# Nanobody variants against an archaeal winged helix-turn-helix regulator

The target was a winged helix-turn-helix transcriptional regulator from Archaea.

Target sequence: MSGKMLSGTLKELELIERHLMMLKAIKANQPVGIIRLSELTGIPQHKVRYSLRLLERDGLIMATQDGAKITDRYGDFTRELAESLDKAISVAEGIRDRASKE

Starting nanobody, numbered sequentially along the chain: QVQLVESGGGLVQAGGSLRLSCAASGFTSSIYVTAWFRRAPGKEREFVAAIFDLSGSTFYTDSVKGRFTISRDHAKNTVSLQMNSLRPEDTAVYYCATDYPDAPYDYWGQGTRVTVSA

A model of the two together, with the target as the first chain:
Amino acid sequence: MSGKMLSGTLKELELIERHLMMLKAIKANQPVGIIRLSELTGIPQHKVRYSLRLLERDGLIMATQDGAKITDRYGDFTRELAESLDKAISVAEGIRDRASKE
Amino acid sequence: QVQLVESGGGLVQAGGSLRLSCAASGFTSSIYVTAWFRRAPGKEREFVAAIFDLSGSTFYTDSVKGRFTISRDHAKNTVSLQMNSLRPEDTAVYYCATDYPDAPYDYWGQGTRVTVSA
Repeated sequence: MSGKMLSGTLKELELIERHLMMLKAIKANQPVGIIRLSELTGIPQHKVRYSLRLLERDGLIMATQDGAKITDRYGDFTRELAESLDKAISVAEGIRDRASKE
Repeated sequence: QVQLVESGGGLVQAGGSLRLSCAASGFTSSIYVTAWFRRAPGKEREFVAAIFDLSGSTFYTDSVKGRFTISRDHAKNTVSLQMNSLRPEDTAVYYCATDYPDAPYDYWGQGTRVTVSA
């Protein structure tokens, strides 16, 4: 399903799902590099590199000489993500409800 | 009880089509991805295609792009692989796999055999 107005929002949710898959893969295989992650997940290397860049910027992984590893922020991340998604769901429900009354 | 059951394999002539199905049951935790892998005689298994459970995003190995389509049916809890324009080099046992419980492709079905004759 796609709507013109929400296509960017849905794309961001796609990215979150891929990031979660990537974190799962790194946690299980660390230290691990881009080529191995692409083989393990089936995700193209350029998308893996993009995910790792964002995850490293957010402090969830760190680069080492032997590959990517999960940082101590991982536990806080899962709680923070759940809180953010709860807020987004609440807002989206409100918008839907108002739109349906128009 | 967790199960992945593949079906739809068989013998087909080059240029033909098959539709594989992977029926999932008993999963109690979230999965993010379901994928098809294949293993040809004497070779290592290789990734074919994946679909993300929620978003429906798909990824394909280069050799099958444009010929194979992965899709899911939430109501039937199945993931399918439509294989068109089949070639003898597509001959393999095809497996579905998922990221349950903790790592990419931890859990695997039993496989379904596809034979493509010249």

All structures and outcomes here are computed predictions, untested by experiment.

## CDR1 and CDR2 against the target helix

Round 1 made Y32E/F52N in the starting nanobody, the first reference. Binder Y32 lay against target L20, M21 and K24, and binder F52 against target E17, R18, M21 and I43. For this binder, the pair was predicted to hinder binding severely, and it was dropped. No reliable pose emerged. Replacing two rings with polar groups probably cost packing around target M21, though their shares could not be separated.

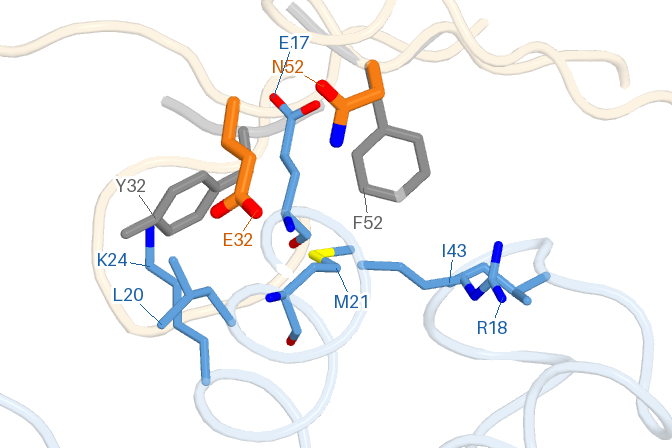
Y32E/F52N laid onto the earlier pose beside target E17, R18, L20, M21, K24 and I43, with old side chains gray, new ones orange and target residues blue. The close-ups each come from a single predicted structure, whose polar contacts are dashed; some don't hold up in repeat predictions, and the text doesn't count them.

## CDR3 and its neighbors at the interface

Round 2 made Y100S, replacing a tyrosine with no steady target contact. The mutant looked like an improvement in the prediction and became the reference. S100 formed a backbone hydrogen bond with target K24. Binder P104 gained packing on that lysine, while D99 lost its packing and backbone bond there, and binder L54 stopped packing on target E17. A smaller residue may have let CDR3 settle differently.

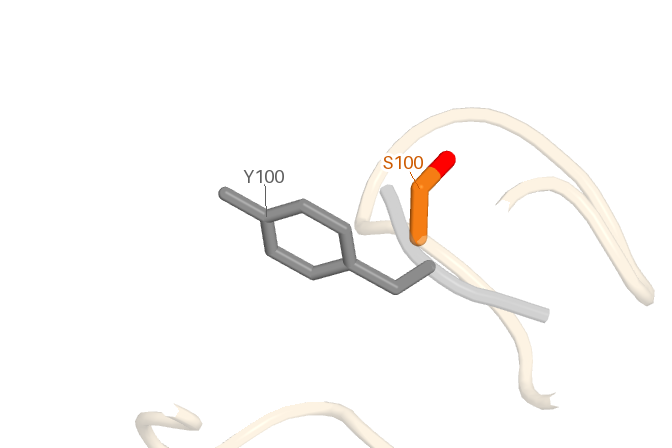
Y100S, with no target residue near enough to draw.

Round 3 made S57P/Y105A. Binder S57 hydrogen-bonded to target E14, while binder Y105 rested on target M21, L40 and T41 and bonded to the T41 backbone. Relative to the reference, the pair greatly weakened the predicted association and was discarded. The binder could not be placed with confidence. Alanine would lose the tyrosine's reach, and proline might also have distorted CDR2.

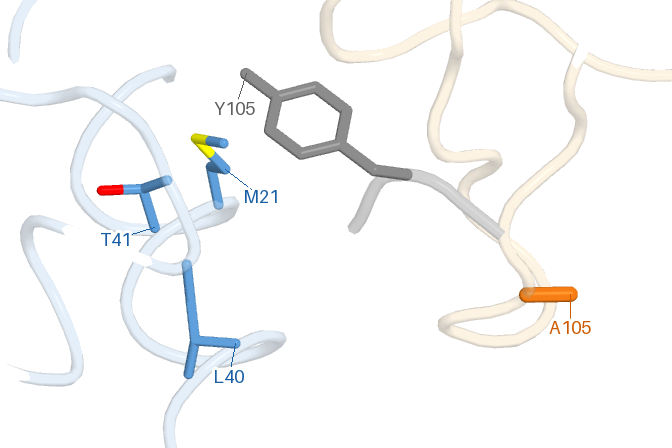
Y105A laid onto the earlier pose, with target M21, L40 and T41.

Round 4 made Y32F/A103S/Y105E. Binder Y32 touched target L20 and K24, A103 grazed target K24 and A28, and Y105 sat as before. For this binder, the combination was expected to hinder binding badly and was not kept. Its pose was uncertain, but a carboxylate beside target M21 and L40 was a plausible liability.

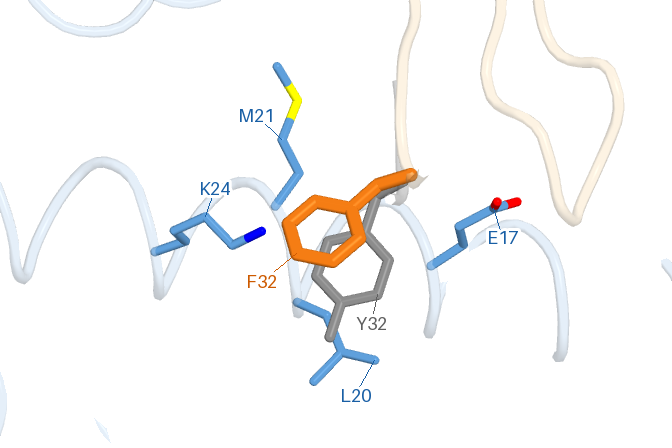
Y32F laid onto the earlier pose, with target E17, L20, M21 and K24.

Round 5 made F59D/A103L. Binder F59 leaned on target I43, P44 and K47, while A103 only brushed target K24 and A28. Honestly, the modelled mutant looked like a step backward, and the reference stood. There was no dependable pose to inspect. Aspartate might have suited the nonpolar I43 and P44 poorly, although the leucine could also have contributed.

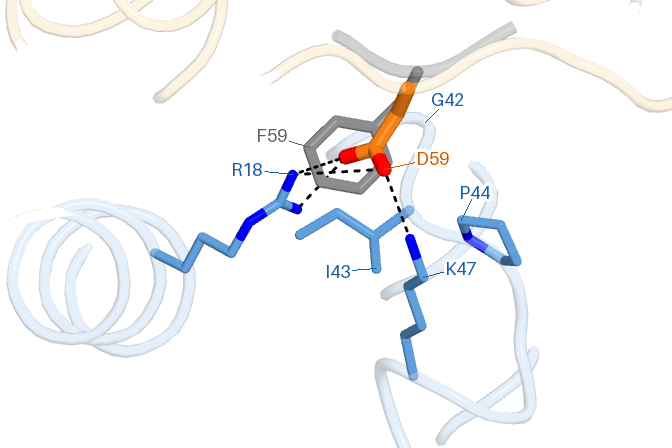
F59D with target R18, G42, I43, P44 and K47.

## Around target E17 and M21

Round 6 made Y32L/S57G, changing the binder tyrosine on target L20 and K24 and the serine bonded to target E14. Relative to the reference, the pair strengthened the predicted association, and both edits were carried forward. L32 packed against target E17, L20 and M21, while G57 scarcely reached E14. Binder F59 exchanged target P44 and K47 for M21 and G42. Closer packing around M21 may have outweighed the lost hydrogen bond, but neither edit was tested alone.

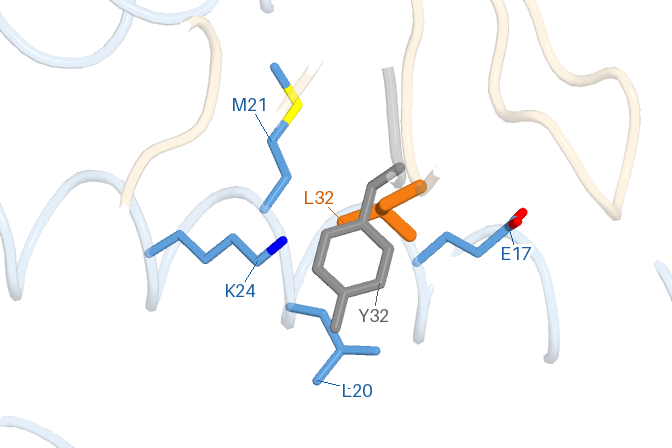
Y32L with target E17, L20, M21 and K24.

Round 7 made F52N alone, removing the binder ring that covered target E17, R18 and M21. For this binder, F52N was predicted to hinder binding severely, so phenylalanine stayed. No convincing pose remained. Asparagine was probably too small and polar to cover the methionine and the aliphatic stems of its charged neighbors, which could also account for round 1.

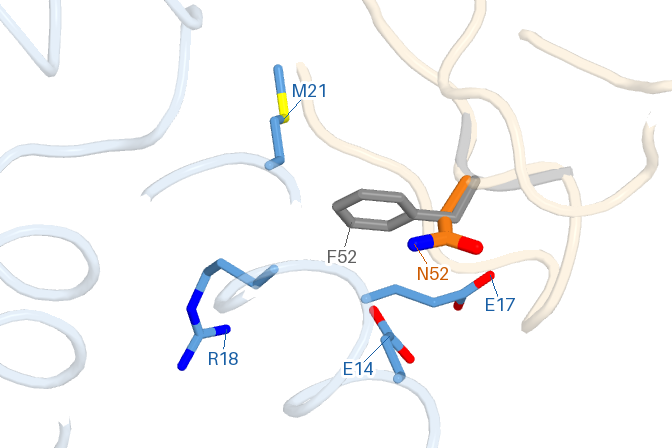
F52N laid onto the earlier pose, with target E14, E17, R18 and M21.

Round 8 made Y105F. The binder tyrosine now lay on target M21 and T41, still bonded to the T41 backbone. In the prediction, the mutant looked like a large step backward and was rejected. Its placement was unreliable even though only a hydroxyl had gone, suggesting that the hydrogen bond was an important anchor.

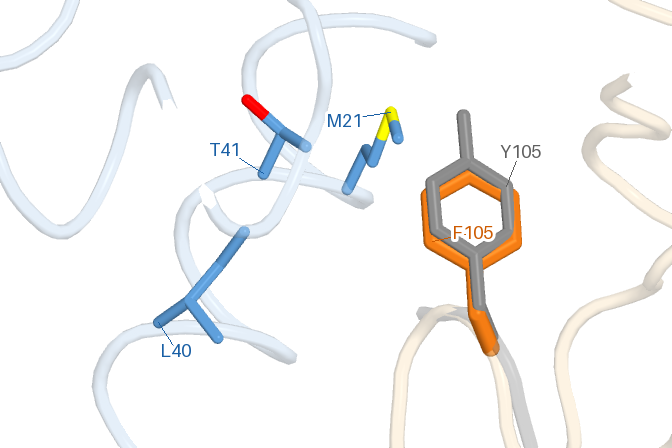
Y105F laid onto the earlier pose, with target M21, L40 and T41.

Round 9 made F52Y/S55N/D102A. Binder F52 covered target E17, R18 and M21; S55 touched target E14 and made backbone and side-chain hydrogen bonds with E17; D102 skimmed target K24 and A28. Relative to the reference, the set sharply weakened the computed association and was dropped. Without a trustworthy pose the cause stayed open, though larger side chains at 52 and 55 might have crowded the helix.

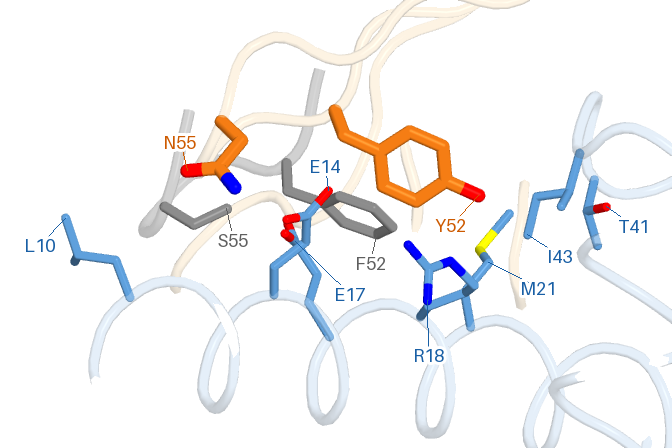
F52Y/S55N with target L10, E14, E17, R18, M21, T41 and I43.

## The surroundings of target K24

Round 10 made D53W/S100D/D102N. Binder D53 lightly touched target E17, S100 had its backbone bond with target K24, and D102 grazed target K24 and A28. For this binder, the set was predicted to be roughly binding-neutral and was not adopted. W53 found no steady contact, D100 kept the bond and N102 stayed peripheral. A backbone bond need not depend on the side chain, which may explain the tolerance at 100.

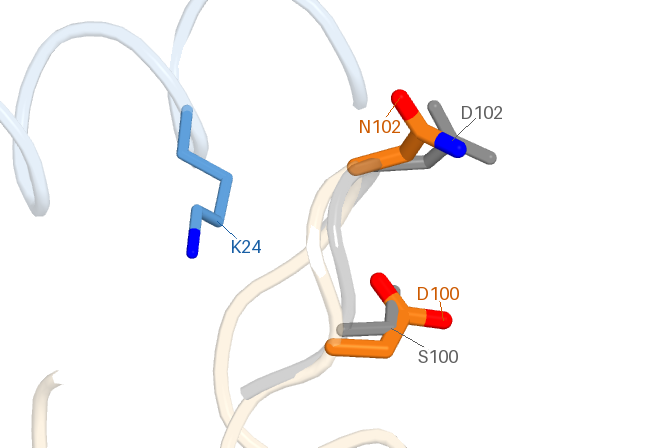
S100D/D102N with target K24.

Round 11 made V33E/P101Y. Binder V33 sat on target M21, and P101 just reached target K24. Honestly, the modelled mutant looked like a major step backward and was set aside. It had no well-defined pose. A charge against methionine could have been costly, as could losing the proline's restraint on CDR3.

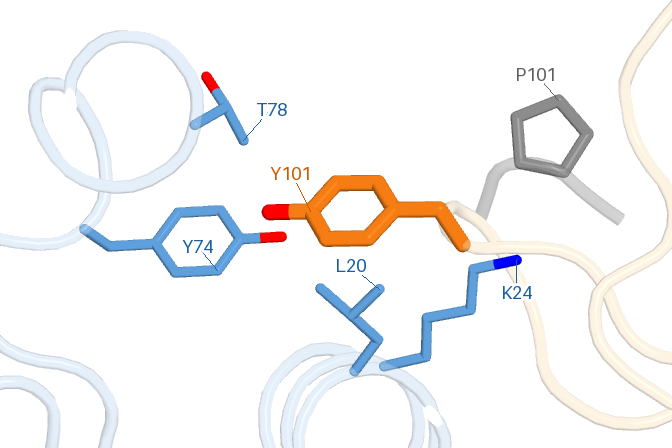
P101Y laid onto the earlier pose, with target L20, K24, Y74 and T78.

Round 12 made F59L/P104Q. Binder F59 contacted target M21, G42 and I43, and P104 nestled against target M21, K24 and A25. Relative to the reference, the pair greatly weakened the expected association and was discarded. The pose was unresolved. Either edit could have loosened the nonpolar shell around M21.

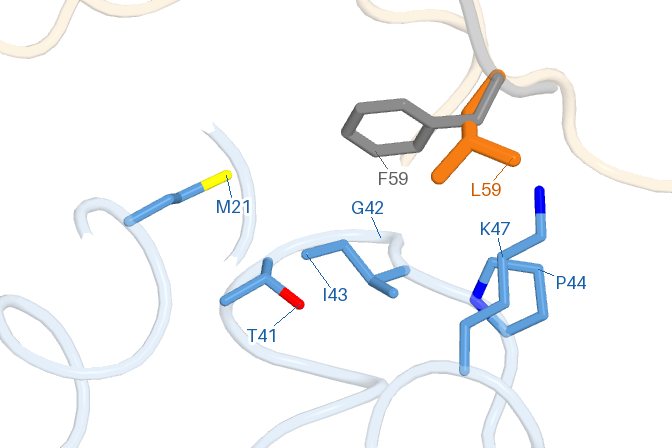
F59L laid onto the earlier pose, with target M21, T41, G42, I43, P44 and K47.

Round 13 made L32D/D53W/D102N. Binder L32 lay on target E17, L20 and M21, while D53 brushed target E17 and D102 brushed target K24 and A28. For this binder, the set was predicted to help binding, and all three edits entered the reference. D32 formed a salt bridge with target K24, W53 had no steady contact and N102 remained marginal. Binder L54 lost its backbone bond with target E17. The salt bridge was the likeliest source of the gain, since the other two edits had appeared in the neutral round 10, although S100D there clouded the comparison.

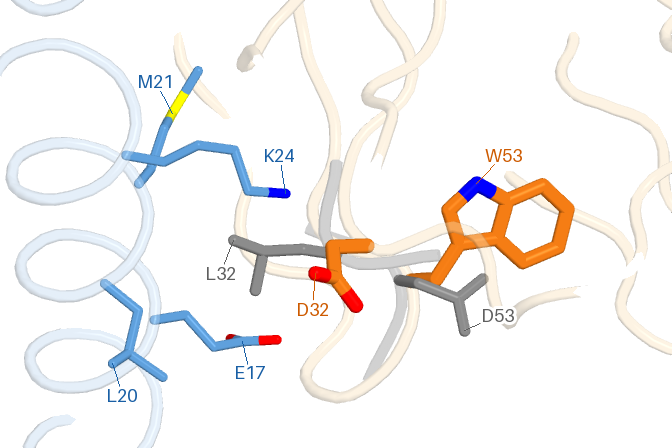
L32D/D53W with target E17, L20, M21 and K24.

## CDR3 between target K24 and T41

Round 14 made A103S/Y105E. Binder A103 grazed target K24, and Y105 rested on target M21, L40 and T41 with its bond to the T41 backbone. The computed mutant looked like a large step backward and was not kept. No credible pose emerged. As in round 4, glutamate probably could not replace the ring and its hydrogen-bond donor, although A103S was present both times.

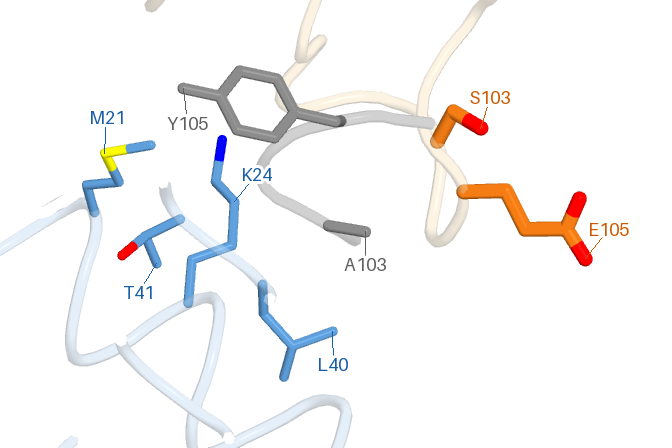
A103S/Y105E laid onto the earlier pose, with target M21, K24, L40 and T41.

Round 15 made S55T/Y105D. Binder S55 touched target E14 and hydrogen-bonded to E17, while Y105 held the same site by target T41. Relative to the reference, the pair severely weakened the predicted association and was rejected. Placement was again uncertain. Losing the tyrosine could have sufficed, so the effect of threonine remained unknown.

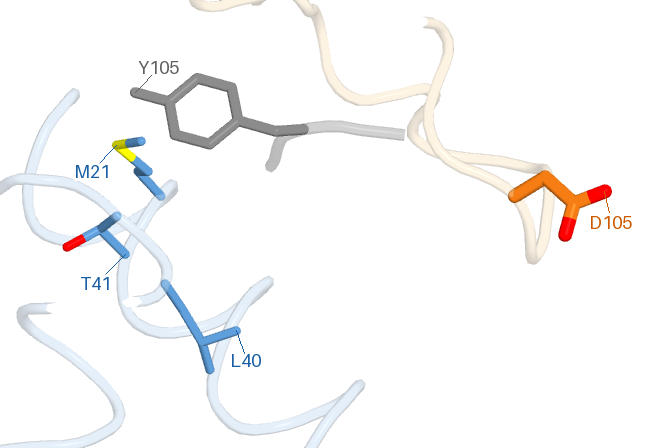
Y105D laid onto the earlier pose, with target M21, L40 and T41.

Round 16 made P101Y alone, at the binder proline that just reached target K24. For this binder, the edit was predicted to hinder binding, and proline stayed. Y101 made similarly slight contact with K24, so contacts did not explain the loss. Proline may have helped to shape the loop.

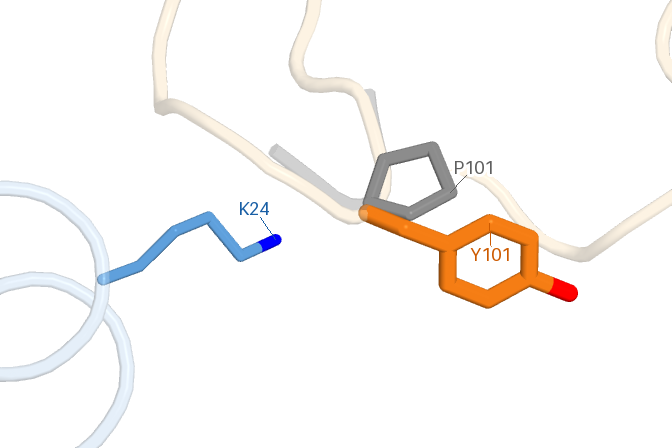
P101Y with target K24.

## The whole interface

The best design came from round 13 and carried Y32D/D53W/S57G/Y100S/D102N relative to the start. Its predicted binding was far better than the start's, and its interface was modelled with confidence.

Final sequence: QVQLVESGGGLVQAGGSLRLSCAASGFTSSIDVTAWFRRAPGKEREFVAAIFWLSGGTFYTDSVKGRFTISRDHAKNTVSLQMNSLRPEDTAVYYCATDSPNAPYDYWGQGTRVTVSA

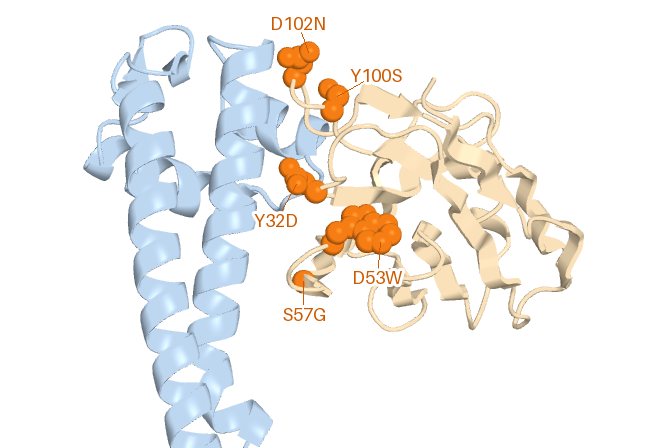
The final complex, with the target pale blue, the binder pale orange and side chains that differ from the start as orange spheres.

The predictions favored a nonpolar shell around target M21, built from binder V33, F52, F59, P104 and Y105, with binder F47 and F59 against the target loop at G42. Single edits gave the clearest support for phenylalanine at 52, proline at 101 and tyrosine at 105, whose hydroxyl apparently held the target T41 backbone.

Around that shell they favored polar partners: binder S55 for target E17, and binder D32, D99 and a backbone bond from S100 for target K24. Serine was preferred to tyrosine at 100, and binder positions 32, 53, 57 and 102 accepted change. The predictions argued against asparagine at 52, tyrosine at 101 and even phenylalanine at 105. Less certainly, because those edits came in combinations, they also argued against putting charged or polar side chains at 33, 59 or 104.